# Side-chain swaps in a minibinder for the YpoC family protein of Mesobacillus maritimus

Target, the YpoC family protein: MGKLIHVPNELIHPYFFPILKIEWEEEQSLNQQYPFHHEIAYYSEIPYIRPWETPEKSILILLTEWKSVKAELEQSISRGEKGKILTLMKRAIILLFEFLFWTNKTPVLFPMGTIHELKIKPMNCQERIEFILSKPSLYHAFVQLSELFNEQEKHFMKAQVLAKKIRE

Starting binder: MEEAERIERELERIYEAFLRFKKELYEIMDELFEKIKDAKDGDGKDSDEFLEELAAVFAIDEIVNTLAFFVARMLDEVSEAQ

In silico complex, binder last:
């Protein structure tokens, strides 16, 4: 059976962790159910993969998942399925935090004010995320979330081009 | 009531116009990314000019994003008033 651990202080946020105890499983595929499971392992000093150390690969993977979640969100919005919208928006917001922090080669870190320290991020990023979190079932929260992904993708592409130029 | 619905429709039109404009900016950014990659095979000075253009397009995009976000907040406020 799993090992009982506490949500790391660095990840405490009531939207993502309403309950602060986690049963960390020996079967790692079961741990993928937790928000920020890579960061949970990292801050708990449990050996695990660290996607922020290989952002070129890990970001492509998360954007593939975002594309799938976005399609499901569009469908759920068109059908007015509020409960499903809230579940999918939570998953998408987790992906956005991963995208923001991993682009900057760092694990996700709360409180929200740490977003201001990120070098590579959309304009007004924290305020826009706070808007989304205040009413995640609103259509314009979904549109703002989608725009944050698009903007961060362009920032990621710019960072890749600039890094390649510097190395040469 | 009817006036609030009219205001909401007008704000939605403005918001959609910003989204269309951002789409054009993204296309320009993508073209510049390709030009910067291609210029590396030649003189590095050519890529510096494209980098300056890219910085200008990003600055414009940041302004548009700020305005679009304010419109999104106005739409939320109008919806709450109903």
């Amino acid at each position: 059976m799993g090992k009982l651990i506490h949500v790391p202080n660095e990840l405490i946020h009531p939207y993502f962790f309403p309950i602060l105890k986690i049963e960390w499983e020996e079967e790692q595929s079961l741990n993928q159910q937790y928000p920020f499971h890579h960061e949970i392992a990292y801050y708990s000093e449990i050996p695990y993969i660290r996607p922020w150390e290989t952002p070129e690969k890990s970001i492509l993977i998360l954007l593939t998942e975002w594309k799938s979640v976005k399609a499901e969100l569009e469908q759920s919005i068109s059908r007015g399925e509020k409960g499903k919208i809230l579940t999918l928006m939570k998953r998408a917001i987790i992906l956005l935090f991963e995208f923001l922090f991993w682009t900057n080669k760092t694990p996700v870190l709360f409180p929200m004010g740490t977003i201001h320290e990120l070098k590579i991020k959309p304009m007004n990023c924290q305020e826009r995320i706070e808007f989304i979190l205040s009413k995640p079932s609103l259509y314009h929260a979904f549109v703002q979330l989608s725009e944050l992904f698009n903007e961060q993708e362009k920032h990621f592409m710019k960072a890749q081009v600039l890094a390649k130029k510097i190395r040469e | 009531m009817e006036e609030a619905e009219r205001i909401e429709r007008e704000l939605e039109r403005i918001y959609e116009a910003f989204l269309r404009f951002k789409k054009e900016l993204y296309e320009i950014m993508d073209e510049l990314f390709e030009k910067i990659k291609d210029a590396k095979d030649g003189d590095g000075k050519d890529s510096d000019e494209f980098l300056e253009e890219l910085a200008a397009v990003f600055a414009i995009d940041e302004i548009v994003n700020t305005l679009a976000f304010f419109v999104a907040r106005m739409l939320d406020e109008v919806s709450e008033a109903q």

All structures and binding outcomes here are computed predictions, with no affinity measurements behind them.

## 1. Trial of p.Asp76Ser

Asp76, in the binder's second helix, lay against the target's Phe131 and formed a salt bridge with its Lys135. The binder bearing p.Asp76Ser was predicted to engage the target about as tightly as the reference, meaning the best design so far, here the starting binder. The swap was not kept. Serine retained the Phe131 contact while the binder's Ala72 reached target Gln144, and the lost salt bridge appeared dispensable.

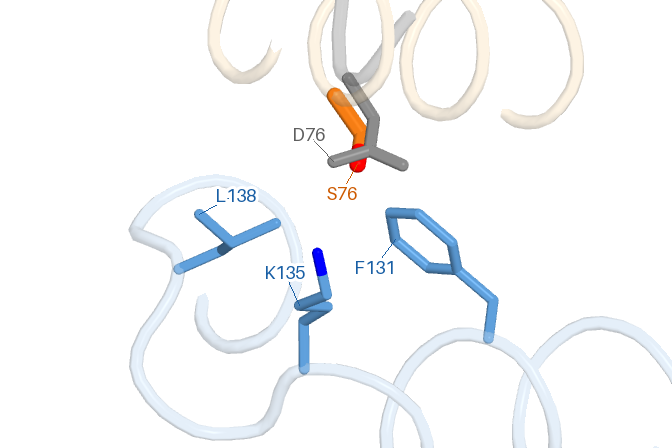
The p.Asp76Ser swap near target Phe131 and Lys135, with the old side chain gray, the new one orange and target residues blue. Each close-up shows one of several predicted models, with close polar atoms joined by dashes; a bond that most other predictions lack is treated as absent in the text.

## 2. Trial of p.Lys40Arg

Lys40, in the loop between the binder's helices, paired with the target's Glu168. Put simply, p.Lys40Arg left predicted binding much as before, and the reference stood. Arginine preserved the salt bridge, touched target Lys164 and hydrogen-bonded to the backbone of target Val161. The binder's Ser47 lost its hydrogen bond to target Lys165, perhaps offsetting those gains.

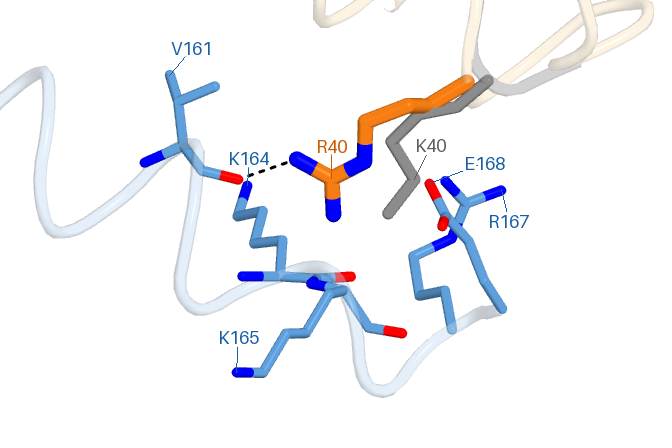
The p.Lys40Arg swap with target Val161, Lys164, Lys165 and Glu168.

## 3. Trial of p.Asp30Asn, p.Ile36Val and p.Leu54Glu

In the first helix, Asp30 formed a salt bridge with target Lys154 and Ile36 rested on target Val161; in the second, Leu54 lay along target Lys158. In our computational screen, these swaps were predicted to weaken binding greatly and were discarded. No reliable complex emerged. Losing a charge pair and nonpolar contact could both have mattered, but the effects could not be separated.

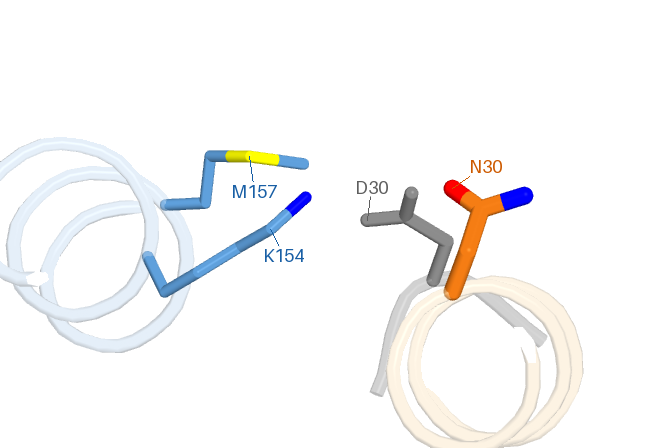
The p.Asp30Asn swap, overlaid on the earlier design's pose, beside target Lys154 and Met157.

## 4. Trial of p.Lys22Tyr, p.Leu51Gln and p.Phe58Tyr

The binder's Lys22 paired with target Glu147 and Glu151, Leu51 met target Leu162 and Lys165, and Phe58 covered target Lys154, His155 and Lys158. The variant was predicted to engage the target far less tightly than the reference and was dropped. Its placement was uncertain. Plausibly, it suffered from removing a charge that suited the glutamates while making nonpolar contacts more polar.

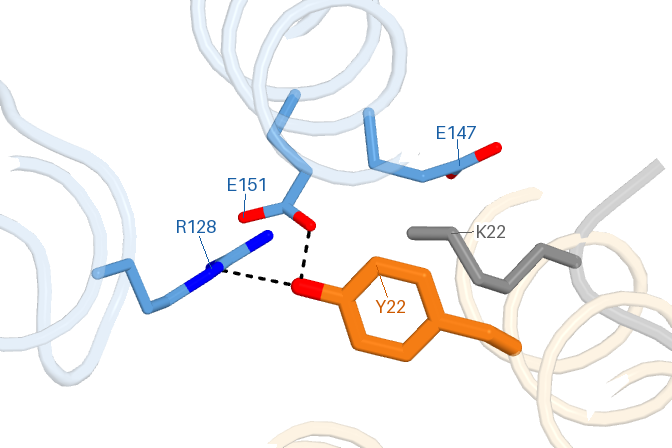
The p.Lys22Tyr swap near target Arg128, Glu147 and Glu151.

## 5. Trial of p.Ile36Trp

Ile36, late in the first helix, made a hydrophobic contact with target Val161. Put simply, p.Ile36Trp made the modelled binder stick far less tightly, and isoleucine stayed. No dependable binding geometry was found. The indole ring may have been too large for a site apparently fitted to isoleucine.

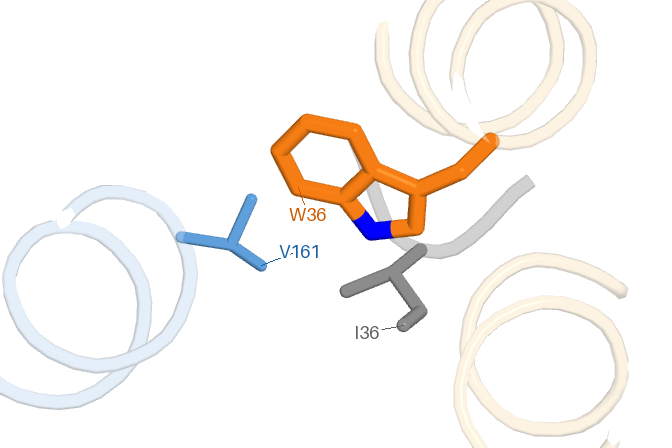
The p.Ile36Trp swap beside target Val161.

## 6. Trial of p.Leu54Val, p.Phe58Glu and p.Thr66Val

Along the second helix, Leu54 and Phe58 shared target Lys158, Phe58 also met target Lys154 and His155, and Thr66 hydrogen-bonded to target Asn124. The screen predicted weaker binding, so the reference stood.

Val54 only grazed Lys158, and Val66 touched target Met123 instead of Asn124. Glu58 gained a salt bridge to Lys158 and a hydrogen bond to His155 but left Lys154, while the binder's Tyr26 lost its hydrogen bond to target Glu147. The new polar contacts apparently could not repay the combined losses.

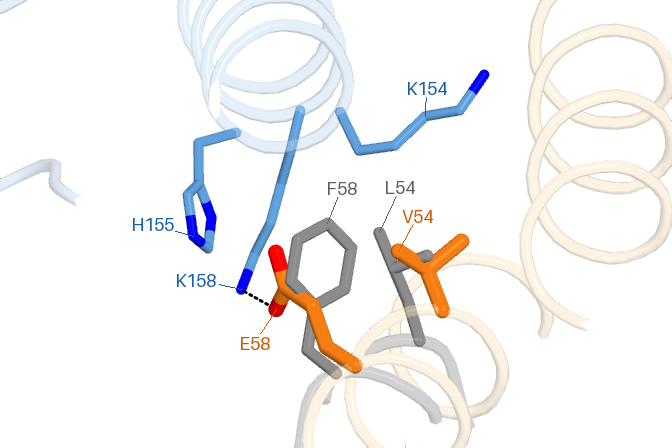
The p.Phe58Glu and p.Leu54Val swaps with target Lys154, His155 and Lys158.

## 7. Trial of p.Lys40Arg, p.Leu54Val and p.Ala68Tyr

The binder's Lys40 paired with target Glu168, Leu54 contacted target Lys158, and Ala68, in the second helix, just brushed target Gln144. The binder bearing these swaps was predicted to engage the target much less tightly and was set aside. It could not be placed reliably. Since Arg40 alone had been neutral, suspicion fell on shortening residue 54, crowding by Tyr68, or both.

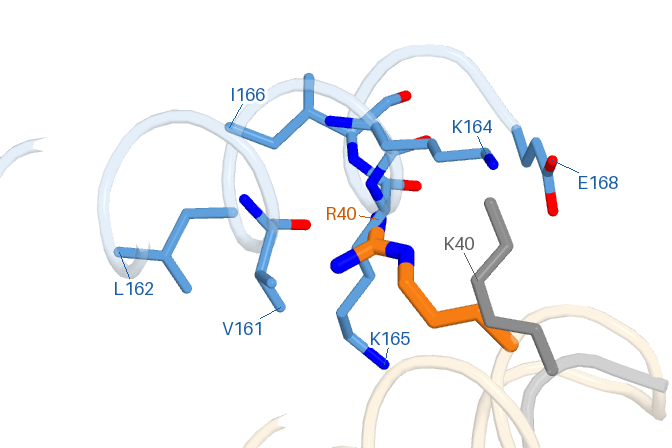
The p.Lys40Arg swap, overlaid on the earlier design's pose, near target Val161, Lys164, Lys165 and Glu168.

## 8. Trial of p.Lys40Ile

The loop residue Lys40 still held its salt bridge to target Glu168. Put simply, p.Lys40Ile was predicted to make the binder stick more tightly, and this variant became the reference. Isoleucine nestled against target Lys164, Lys165 and Glu168, and the binder's Asp41 gained a salt bridge to Lys164. Charged side chains have nonpolar stems, which isoleucine probably covered without bringing a positive charge near the target's lysines, as both lysine and arginine had.

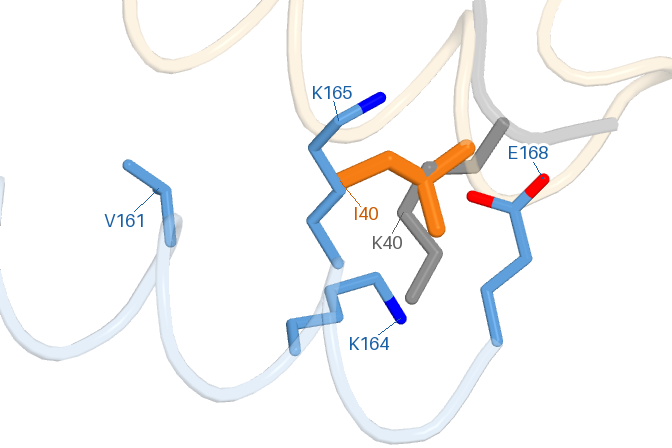
The p.Lys40Ile swap with target Val161, Lys164, Lys165 and Glu168.

## 9. Trial of p.Met29Lys, p.Ser47Ala and p.Glu52Arg

Met29, in the first helix, leaned on target Lys154. In the second, Ser47 hydrogen-bonded to target Lys165, and Glu52 had no lasting target contact. In our computational screen, the set was predicted to weaken binding sharply and was rejected. No trustworthy complex resulted. Repulsion from added positive charge near the target's lysines was one possible cause, though no swap was isolated.

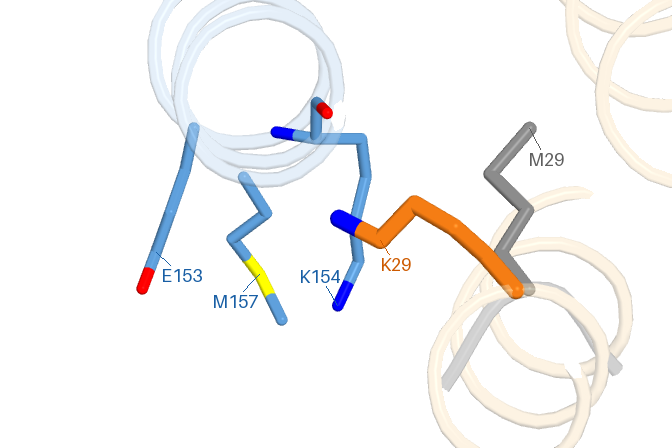
The p.Met29Lys swap, overlaid on the earlier design's pose, near target Glu153, Lys154 and Met157.

## 10. Trial of p.Phe33Trp, p.Asp48Trp and p.Glu62Trp

The binder's Phe33 sat among target Lys154, Met157, Lys158 and Val161, Asp48 paired with target Lys165, and Glu62 touched target Met123. The variant was predicted to engage the target far less tightly than the reference, which was retained. Its binding geometry remained unresolved. The bulky rings may have prevented the helices from seating, and the Asp48 charge was also gone.

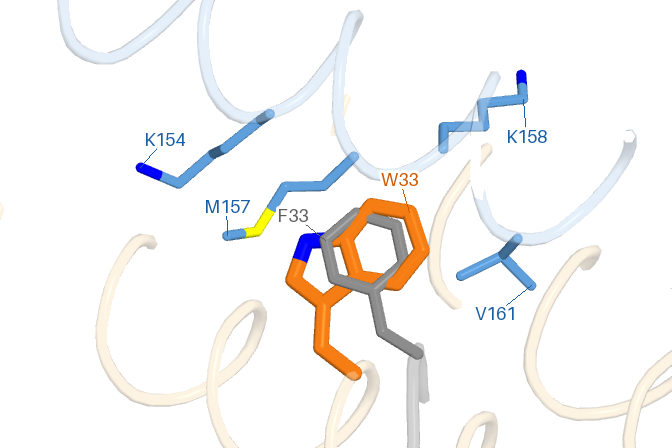
The p.Phe33Trp swap among target Lys154, Met157, Lys158 and Val161.

## 11. Trial of p.Phe58Met

Phe58, midway along the second helix, covered target Lys154, His155 and Lys158. Put simply, p.Phe58Met loosened predicted binding, and phenylalanine was kept. Methionine reached the same residues, so the contacts alone did not explain the decline. A rigid, wholly nonpolar ring may fit best, consistent with the earlier combinations containing tyrosine or glutamate here.

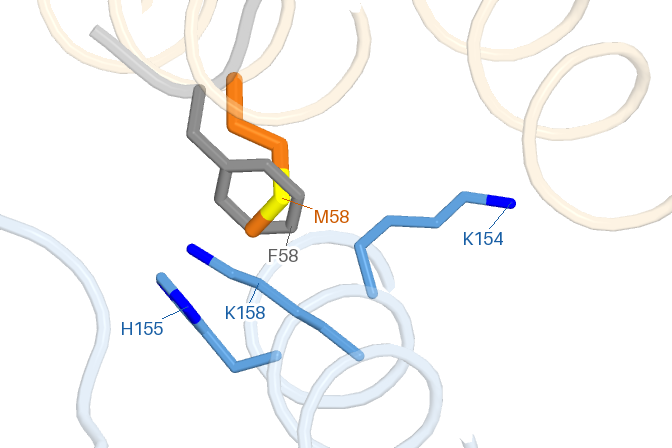
The p.Phe58Met swap against target Lys154, His155 and Lys158.

## 12. Trial of p.Glu12Ala, p.Phe69Tyr and p.Leu75Ala

The binder's Glu12 hydrogen-bonded to target His140, which Leu75 also touched, while Phe69 lay among target Glu127, Arg128, Phe131 and Gln144. Our screen predicted weaker binding, and the swaps were not adopted.

Neither alanine held a target contact, and Tyr69 left Phe131 and Gln144 while gaining target Asn124. The binder's Tyr15, Leu19 and Lys22 also stopped resting against target His140, Val143 and Glu147, respectively, suggesting that this whole end of the interface had loosened.

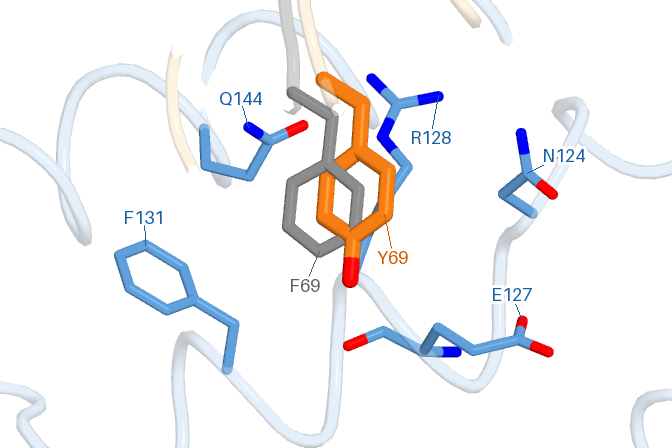
The p.Phe69Tyr swap with target Asn124, Glu127, Arg128, Phe131 and Gln144.

## 13. Trial of p.Glu80Asp

Glu80, near the binder's C-terminus, lay against target Lys135 and formed a salt bridge with it. The binder bearing p.Glu80Asp was predicted to engage the target about as tightly as the reference, which stayed in place. Aspartate kept only the salt bridge, suggesting that glutamate's extra length added little.

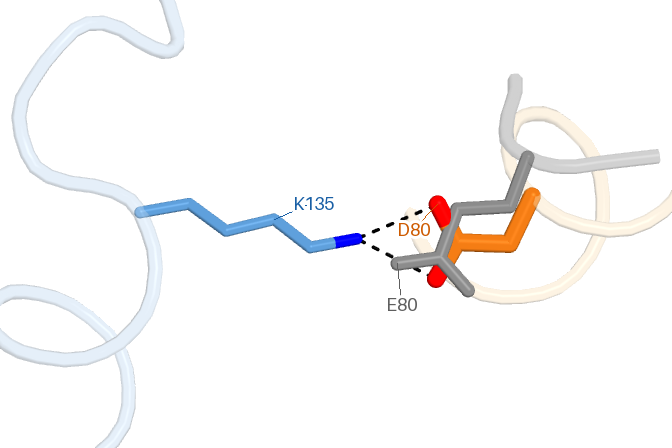
The p.Glu80Asp swap beside target Lys135.

## 14. Trial of p.Tyr26Ser

Tyr26, in the first helix, hydrogen-bonded to target Glu147 and touched target Asn150 and Lys154. Put simply, p.Tyr26Ser left the modelled binder sticking much as before, and it was not carried forward. Serine made only a hydrogen bond to Lys154, and the binder's Tyr15 lost its bond to target Gln144. The contacts did not explain why these losses cost so little.

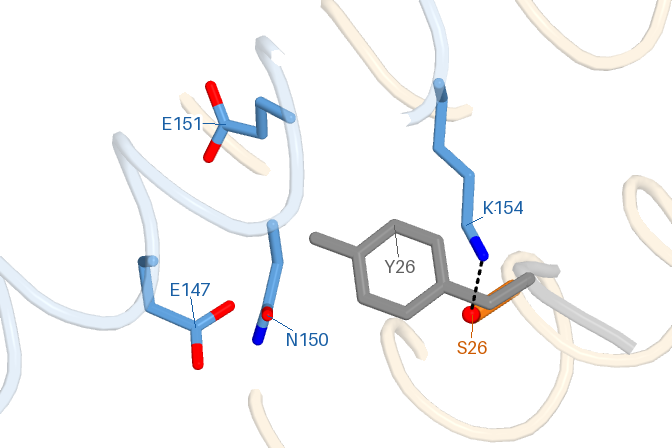
The p.Tyr26Ser swap near target Glu147, Asn150 and Lys154.

## 15. Trial of p.Glu34Gly, p.Asp41Gly and p.Asn65Ala

Glu34, in the first helix, had no stable target contact, the loop's Asp41 paired with target Lys164, and Asn65, in the second helix, touched and hydrogen-bonded to target Glu151. In our computational screen, these swaps were predicted to strengthen binding, and all entered the reference.

Gly34 remained out of contact, Gly41 skimmed target Glu168, and Ala65 only brushed target Arg128 and Glu151. No substantial new contact explained the gain. Alanine may have stabilized the helix, or Gly41 relaxed the loop, but no single swap could be credited.

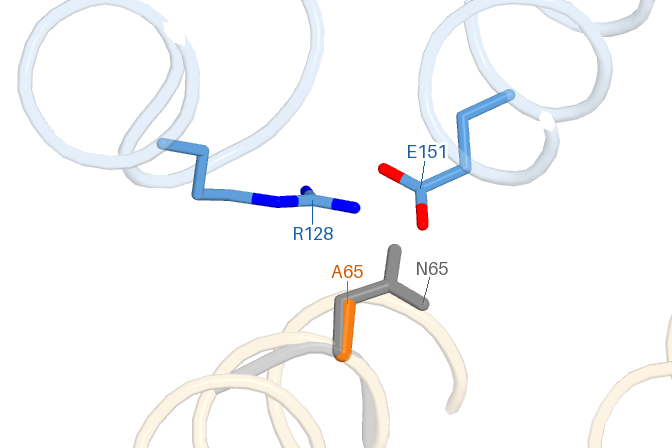
The p.Asn65Ala swap near target Arg128 and Glu151.

## 16. Trial of p.Lys37Leu, p.Glu62Asp and p.Leu75Ile

The binder's Lys37, Glu62 and Leu75 touched target Val161, Met123 and His140, respectively. The variant was predicted to engage the target about as tightly as the reference and did not replace it. Each new residue kept its partner, and Leu37 added target Lys164. The binder's Tyr15 lost its hydrogen bond to target Gln144 and Leu19 left target Val143, so small gains and losses may have cancelled.

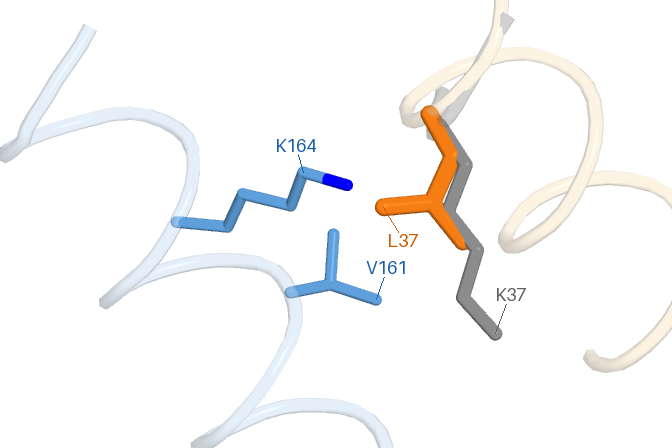
The p.Lys37Leu swap beside target Val161 and Lys164.

## 17. Trial of p.Leu19Phe, p.Asp30Leu and p.Asp76Glu

The binder's Leu19 met target Val143 and Glu147, Asp30 paired with target Lys154, and Asp76 contacted target Phe131 and Lys135. Put simply, these swaps were predicted to make the binder stick far less tightly, and none was kept.

Phe19 retained its partners, Leu30 lost contact, and Glu76 only skirted target Phe131, Lys135 and Leu138. The binder's Asp61 now paired with target Lys154, but its Lys22 and Glu62 approached like charges on target Lys154 and Glu151. Binder Tyr15 and Tyr26 lost their hydrogen bonds. Because Ser76 had been tolerated, losing Asp30 or enlarging residue 19 seemed the likelier cause.

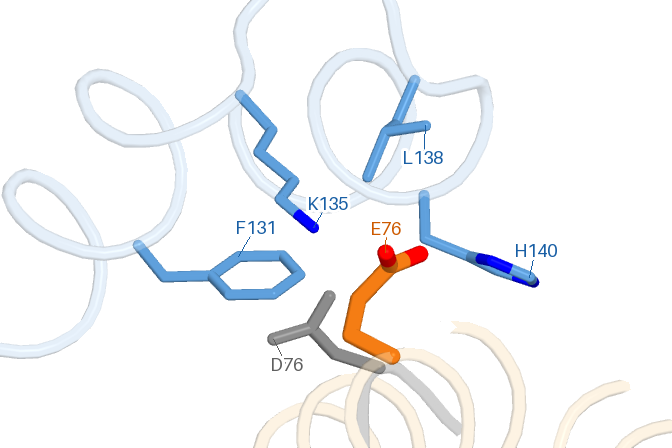
The p.Asp76Glu swap near target Phe131, Lys135 and Leu138.

## What the predictions favored

The best design came from trial 15 and carried p.Glu34Gly, p.Lys40Ile, p.Asp41Gly and p.Asn65Ala. It was predicted to bind better than the starting binder, with a confidently modelled interface.

Final binder: MEEAERIERELERIYEAFLRFKKELYEIMDELFGKIKDAIGGDGKDSDEFLEELAAVFAIDEIVATLAFFVARMLDEVSEAQ

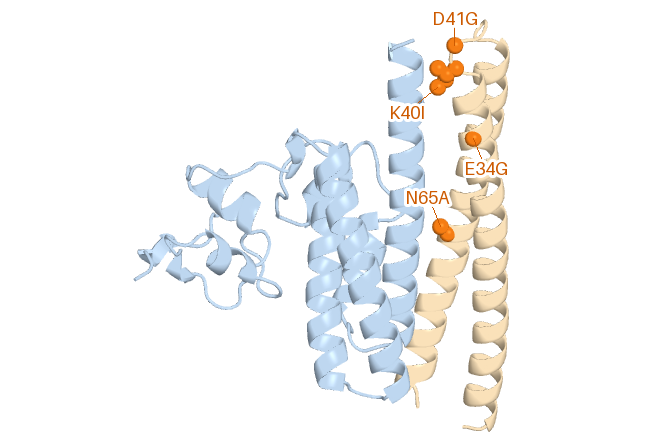
The final complex, with the target pale blue, the binder pale orange and side chains differing from the start as orange spheres.

The predictions favored nonpolar cover for the target's lysine-rich helix, from Lys154 to Lys165. Single swaps supported the binder's isoleucines at 36 and 40 and phenylalanine at 58. Combined swaps suggested, less firmly, keeping Met29, Phe33, Leu51 and Leu54 along that helix, with Glu12, Phe69 and an aliphatic residue at 75 toward target Phe131 and His140. They also supported binder Asp30 opposite target Lys154 and binder Lys22 beside target Glu147 and Glu151.

Binder positions 26, 76 and 80 tolerated smaller side chains, and Gly34, Gly41 and Ala65 were favored as a set. The predictions argued against tryptophan at close-fitting sites, positive charge near the target's lysines, and trading nonpolar cover for extra polar contacts.